# Mutating a minibinder against PDRG1

The target was PDRG1 from Flustrina.

Target sequence: MSFDTNKLLEQLTAVEYAAQDLLEERQSIVALDRTRNHTREARTALKHIVSDRESLANHGSKTWMCFGNTFIKMKNDTALELLNESHLKLDREIEKSRNGLRDKLNNVRELEGNSHAAGFNLKALSPDEQKALNRLL

Starting binder: MDYVIETDDIVILSADTPKKALEMLIKKLKEDGVKEAPIVIAGDSKPFSYHLYDLKVLEKIAKQ

Folding the sequences together gives this model.
């Protein structure tokens, strides 16, 4: 096998691009999961207020929702419905993103296989990056 | 554009900036005689978080 600098550069570029794309998808999933956790915590806190007679008497049947520059005071049940719907939407977005993550991992593995067949043995991910990725699969 | 909508079921306070919106909330809480307000905040990346805010804390934040 003769060494081909242009082929090495082409394969290195493809592996690095695919690895970056994969890691960006991972970071997106982490952010979505954080948002889902906060939504769940807000829902739990609001459910506690609704079920606690002293808290309900002190704060009433309504809660303020803040969306950027807008405050909306609404019934607790309406706020809970909105939080539940947001949580379900995030569940769907996370699952869709996890499927995309698996597809991008398969692409990275294919490109690594191509580099191995060419004799270059390129690795897209460090052991730490692979470990972090496996937590989301 | 700043506006206030109030019906039997809903109150909406909206402003051009977060600071103005917070000032409108503080005014509304004072008019209602309320010392604490439960607020669910949707952040820029769409996190929801629940906070129970003391009116004095809200006034301090608004002065920043």
């Amino acid at each position: 096998m003769s060494f081909d600098t242009n082929k090495l550069l082409e394969q290195l570029t493809a592996v690095e691009y695919a690895a970056q794309d994969l890691l960006e998808e991972r970071q997106s999933i982490v952010a979505l999961d954080r948002t889902r956790n906060h939504t769940r915590e807000a829902r739990t806190a609001l459910k506690h207020i609704v079920s606690d007679r002293e808290s309900l008497a002190n704060h009433g049947s309504k809660t303020w929702m803040c969306f950027g520059n807008t405050f909306i005071k609404m019934k607790n049940d309406t706020a809970l419905e909105l939080l539940n719907e947001s949580h379900l939407k995030l569940d769907r977005e996370i699952e869709k993103s996890r499927n995309g993550l698996r597809d991008k991992l398969n692409n990275v593995r294919e490109l690594e296989g191509n580099s191995h067949a060419a004799g270059f043995n390129l690795k897209a991910l460090s052991p730490d990056e692979q470990k972090a990725l496996n937590r989301l699969l | 554009m700043d506006y206030v909508i109030e019906t039997d079921d809903i109150v909406i306070l909206s402003a051009d900036t977060p600071k103005k919106a917070l000032e409108m909330l503080i005014k509304k809480l004072k008019e209602d005689g309320v010392k604490e307000a439960p607020i669910v905040i949707a952040g820029d990346s769409k996190p929801f978080s629940y906070h129970l805010y003391d009116l004095k804390v809200l006034e301090k934040i608004a002065k920043q």

All structures and outcomes here are computed predictions, and none was checked by experiment.

## The binder's strands

The first variant, A37I+P47K, came out level with the starting design in the prediction. In the binder's third strand, isoleucine 37 rested against target W64, which alanine had only grazed, but binder P38 lost its backbone hydrogen bond to W64. Lysine 47 kept proline's contacts with target T35 and H38. The starting design remained the incumbent, the design carried forward for comparison.

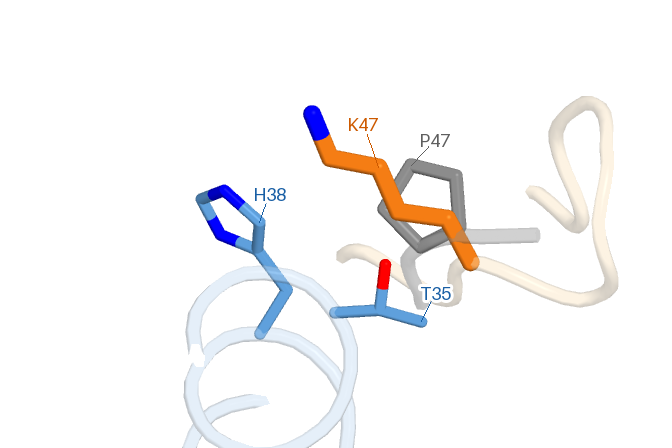
P47K beside target T35 and H38, with the old side chain gray, the new one orange and target residues blue. In every panel, a dashed line is a polar contact in that particular model; some don't hold up in repeat predictions, and the text doesn't count them.

L13W+T17H fell far behind, and no reliable complex could be modelled. Binder L13, in the second strand, had lain against target W64 and hydrogen-bonded to the backbone of F71, while loop residue T17 had only brushed target N69. Tryptophan may have crowded the paired strands, although the mutations were not separated.

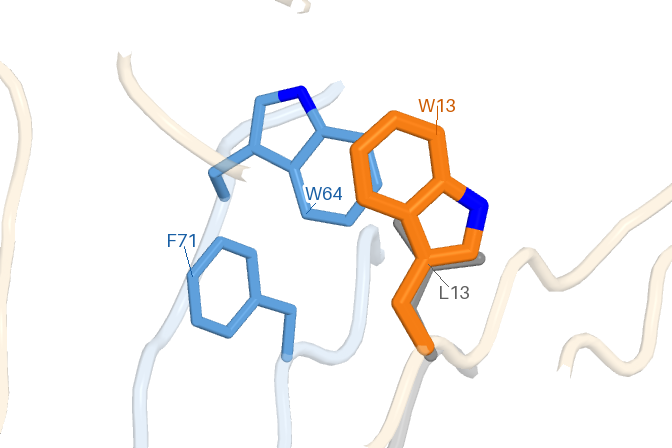
L13W with target W64 and F71.

I39V made no appreciable difference and was not kept. The shorter third-strand side chain still reached target W64 but no longer F71, while binder I41 gained contact with target C66. The site apparently tolerated either branched hydrophobic residue.

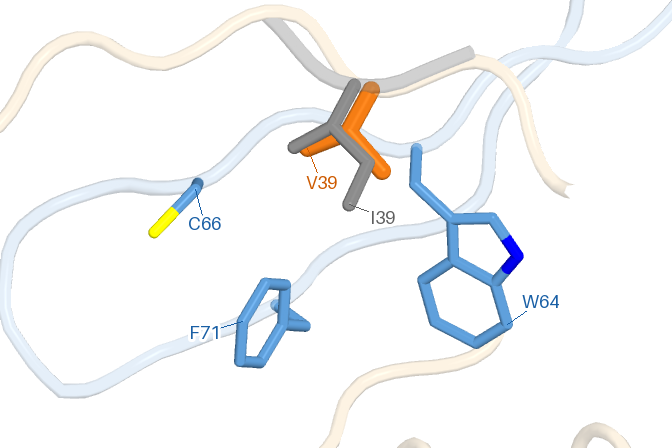
I39V with target W64, C66 and F71.

## The helix-facing strand and the sheet edges

Y50S came out ahead in the prediction and became the incumbent. The fourth-strand tyrosine had covered A42, A45 and I49 on a target helix, whereas serine only skimmed A45. Binder V40 now met target L46 and binder I41 met C66, although binder I39 and F48 lost their contacts with W64 and M65, respectively. Removing the bulky ring may have let the binder settle more comfortably against the helix.

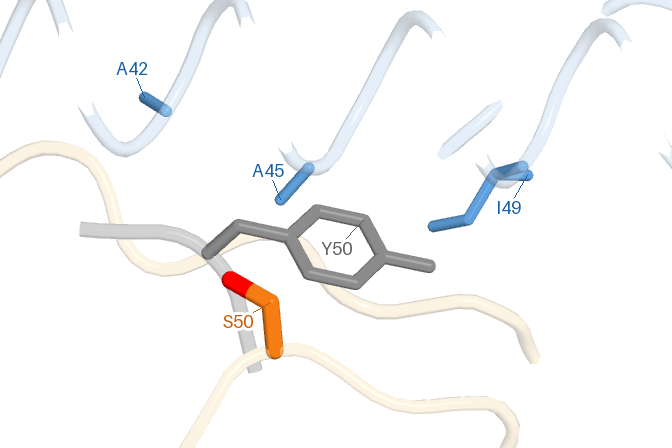
Y50S with target A42, A45 and I49.

I10V+G43L also pulled ahead, and both mutations joined Y50S in the new incumbent. Their own contacts did not explain the gain: the loop valine had only a weak hold on target I72, and leucine 43 lost glycine's backbone hydrogen bond to target C66. Elsewhere, binder D32 formed a salt bridge with target K73, binder I39 regained W64, and binder K46 reached T35. A broader adjustment may have been responsible, but neither mutation could be credited alone.

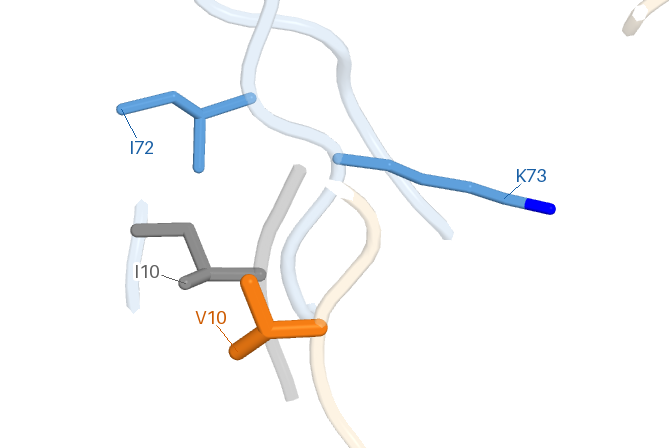
I10V with target I72 and K73.

With I41M the prediction was essentially unchanged, so the incumbent stayed. Methionine lay against target C66 as isoleucine had, suggesting that either hydrophobic shape would serve, although binder P47 lost contact with target T39.

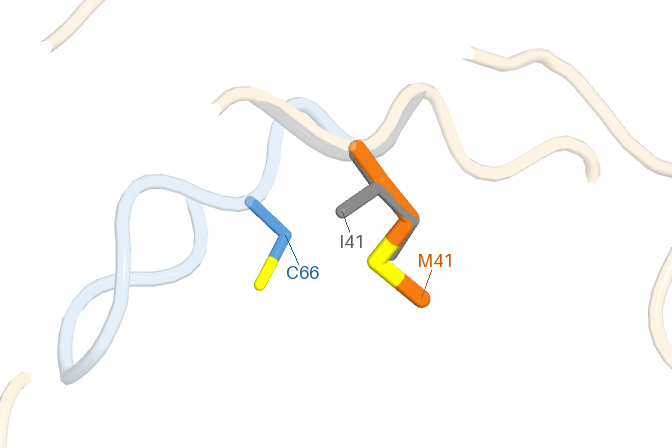
I41M with target C66.

D8G+S50Q came out behind. Loop residue D8 had hardly engaged target K62, but in the incumbent S50 nestled against target A42, A45 and L46 and hydrogen-bonded to the backbone of that A42. Neither replacement held a lasting contact. The binder moved, losing the salt bridges from its D32 and E36 to target K73 and R53, though its D9 gained one to K75. Together with the tyrosine result, this suggested that position 50 suited a small residue, but D8G may have contributed.

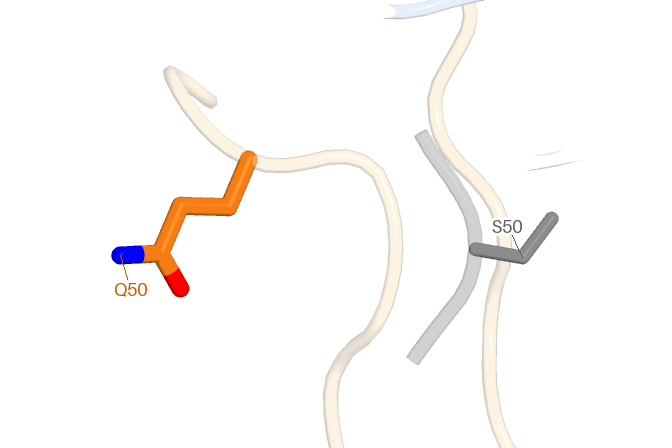
S50Q, with the old binder laid onto the new pose and no target residue near enough to draw.

## The rim and the central sheet

D8L+P38H finished far behind the incumbent. Binder P38, in the third strand, had fitted against target I49 and R53 while hydrogen-bonding to the backbone of W64. Histidine kept I49 and reached H59 but gave up the other interactions, and the salt bridges to target K73 and R53 broke. A new backbone hydrogen bond from leucine 8 to target K62 evidently did not compensate.

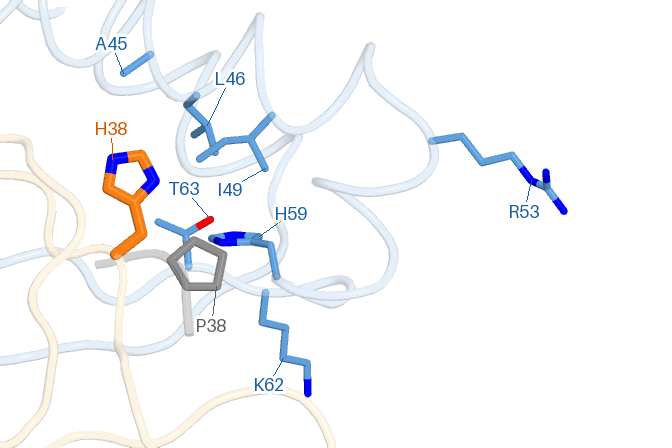
P38H with nearby target residues, including I49, R53 and H59.

A21E left the design far behind, with no dependable binding pose. Alanine in the binder's first helix had sat against target N69 and F71. Glutamate probably brought too much bulk and an unpaired charge into a tight, partly aromatic site.

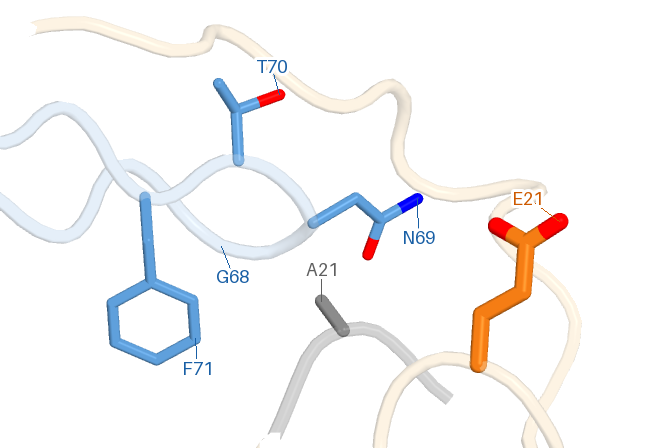
A21E laid onto the earlier design's pose, with target G68, N69, T70 and F71.

The prediction placed L52R behind the incumbent. The fourth-strand leucine had leaned on target I49 and R53. Arginine hydrogen-bonded to the backbone of I49 but brought its positive charge close to R53, and the binder's D32 salt bridge was lost. Charge repulsion and the loss of leucine's nonpolar fit were plausible causes.

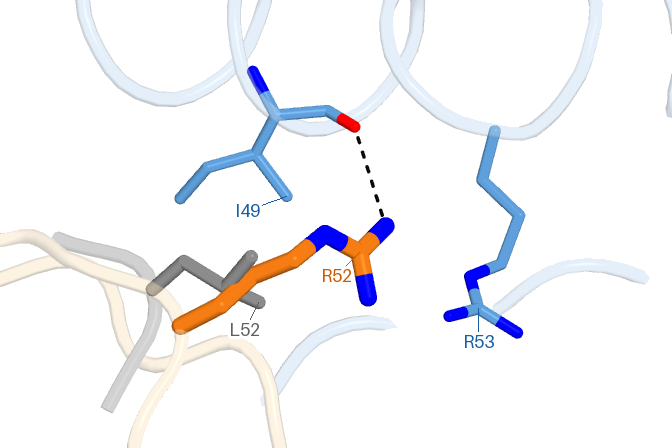
L52R with target I49 and R53.

I12D+D16E trailed by a large margin. Binder I12, in the second strand, had rested on target I72, a hydrophobic partner poorly suited to aspartate, which scarcely reached it. In the following loop, glutamate 16 lost the backbone hydrogen bond to target N69. The binder shifted and shed its salt bridges to K73 and R53, and either mutation could have contributed.

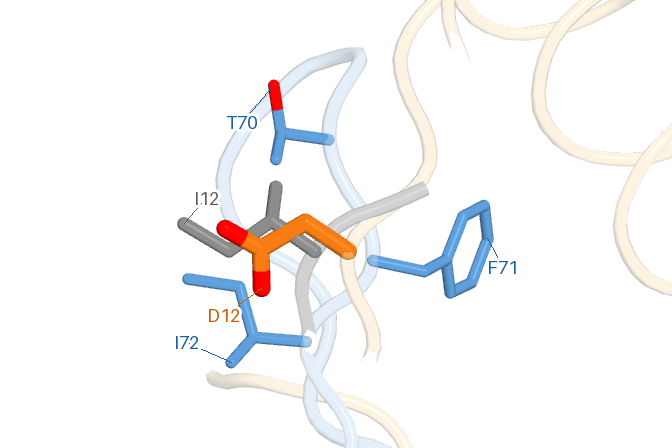
I12D with target T70, F71 and I72.

## The strands and the first helix

A42V+F48N came out behind. The binder's A42 had hydrogen-bonded to the backbone of target C66 and touched F67, whereas valine kept only a packing contact with C66. Asparagine 48 gave up phenylalanine's contact with target H38 and merely brushed T35 and L90. The binder moved and again lost its salt bridges to K73 and R53, possibly through crowding at the strand edge, loss of the aromatic ring, or both.

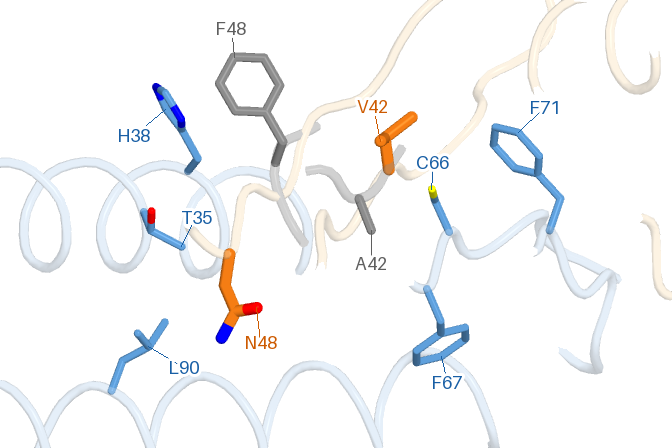
A42V+F48N with target T35, H38, C66, F67, F71 and L90.

For L13P+L25K the prediction fell far behind and yielded no credible complex. Both binder leucines, one in a strand and one in the first helix, had pressed against target W64 and F71. Proline lacks the backbone NH used in strand pairing, and lysine would bring charge to an aromatic patch, so either could have been disruptive.

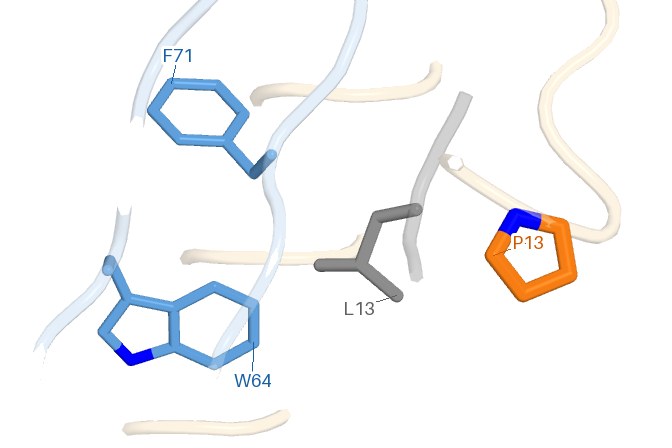
L13P laid onto the earlier design's pose, with target W64 and F71.

P18Q came out even and was not adopted. At the start of the binder's first helix, proline had touched target G68 and N69. Glutamine lost G68 but kept N69 and added a backbone hydrogen bond to it, apparently a fair exchange.

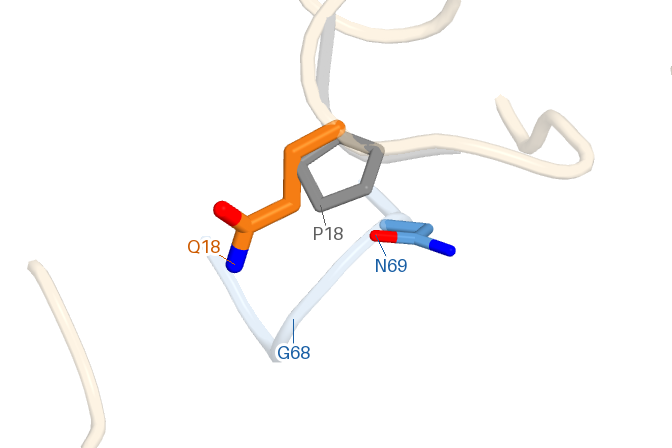
P18Q with target G68 and N69.

P38W lagged behind the incumbent. Tryptophan spread across target A45, I49, H59 and T63, yet lost proline's contact with R53 and its backbone hydrogen bond to W64. The binder's D32 and E36 salt bridges also disappeared. As with histidine, a larger ring seemed to disturb the strand pairing despite reaching new surface.

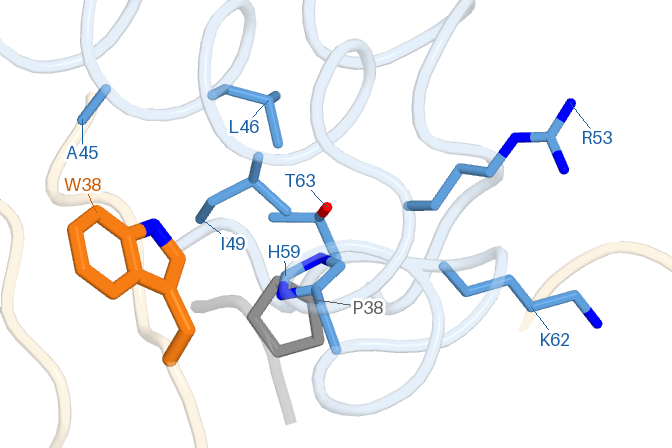
P38W with nearby target residues, including A45, I49, R53, H59 and T63.

## The periphery and the loops

L29M neither gained nor lost ground, and was set aside. Leucine in the binder's first helix had only grazed target W64, and methionine made no persistent contact, so little appeared to depend on this position.

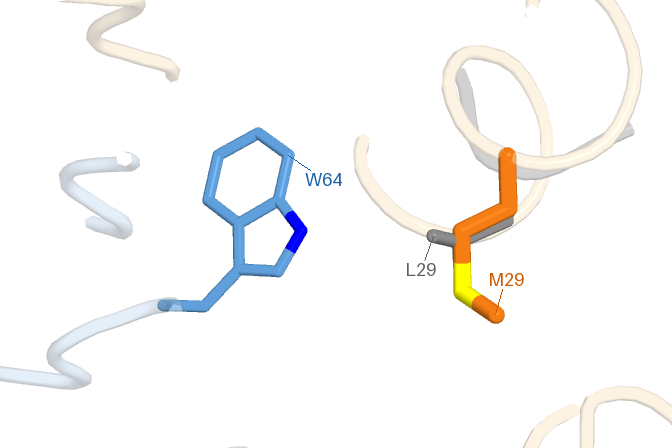
L29M with target W64.

V10F+L52F came out behind in the prediction. Phenylalanine 10 stayed as loosely associated with target I72 and K73 as valine had been. Phenylalanine 52 kept target I49 but exchanged R53 for A45 and L46, while the binder shifted and its D32 and E36 salt bridges opened. Like arginine, the ring may have fitted less well than leucine, although V10F clouded that inference.

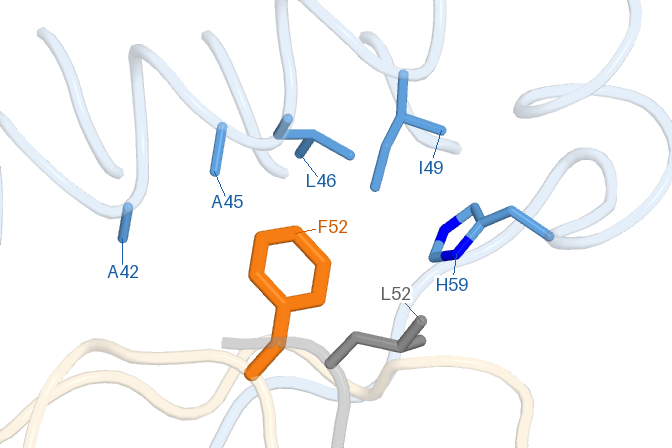
L52F, with the old binder laid onto the new pose and target A42, A45, L46, I49 and H59 drawn.

A15S tied with the incumbent and was not retained. The binder's loop kept its backbone hydrogen bond to target N69, an interaction that needs no particular side chain. An added hydrogen bond from binder S14 to the N69 backbone brought no clear benefit.

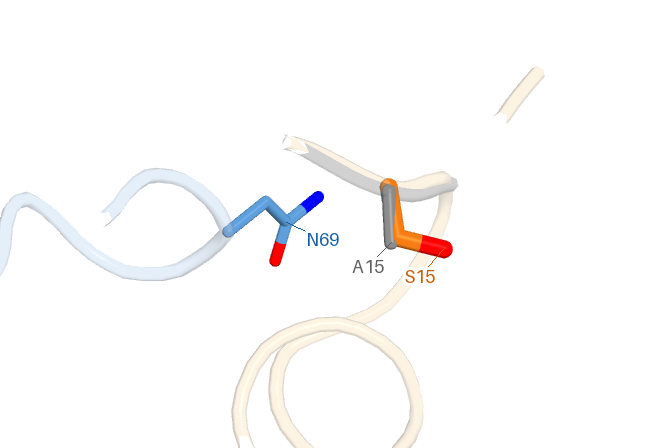
A15S with target N69.

## The whole interface

The best design carried I10V, G43L and Y50S. It came out far ahead of the start in the prediction, with a confidently modelled interface.

Final binder: MDYVIETDDVVILSADTPKKALEMLIKKLKEDGVKEAPIVIALDSKPFSSHLYDLKVLEKIAKQ

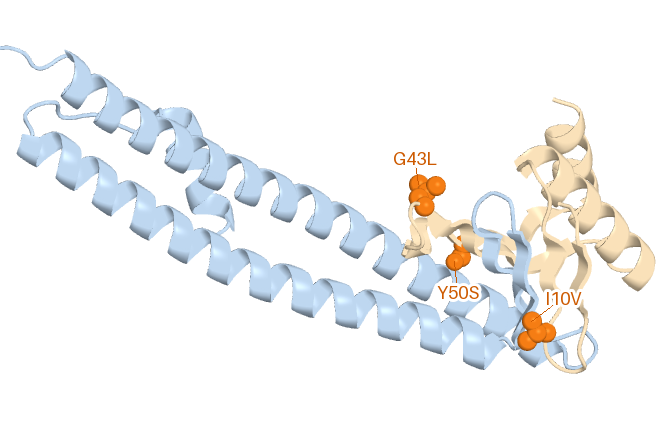
The final complex, with the target pale blue, the binder pale orange and side chains that differ from the start as orange spheres.

The predictions favored a binder that paired with both edges of the target's sheet. Binder V11, L13 and A15 made backbone hydrogen bonds to target K73, F71 and N69, while binder P38, V40 and A42 made them to target W64 and C66. Aliphatic side chains at binder positions 13, 25 and 39 covered the aromatic patch of target W64 and F71, with alanine fitting at 21 and isoleucine at 12 meeting target I72.

Against the target's helix, the predictions favored compact residues: proline at binder position 38, serine at 50 and leucine at 52. Acidic binder residues at 32 and 36 complemented target K73 and R53, and the K73 bridge was missing from every losing variant that could be modelled from the best design. Conservative changes at binder positions 15, 29, 39 and 41 were tolerated, as was glutamine at 18. The features to avoid were charge beside the aromatic patch, a positive side chain near target R53, and bulk that disturbed strand pairing, even when it offered new contacts.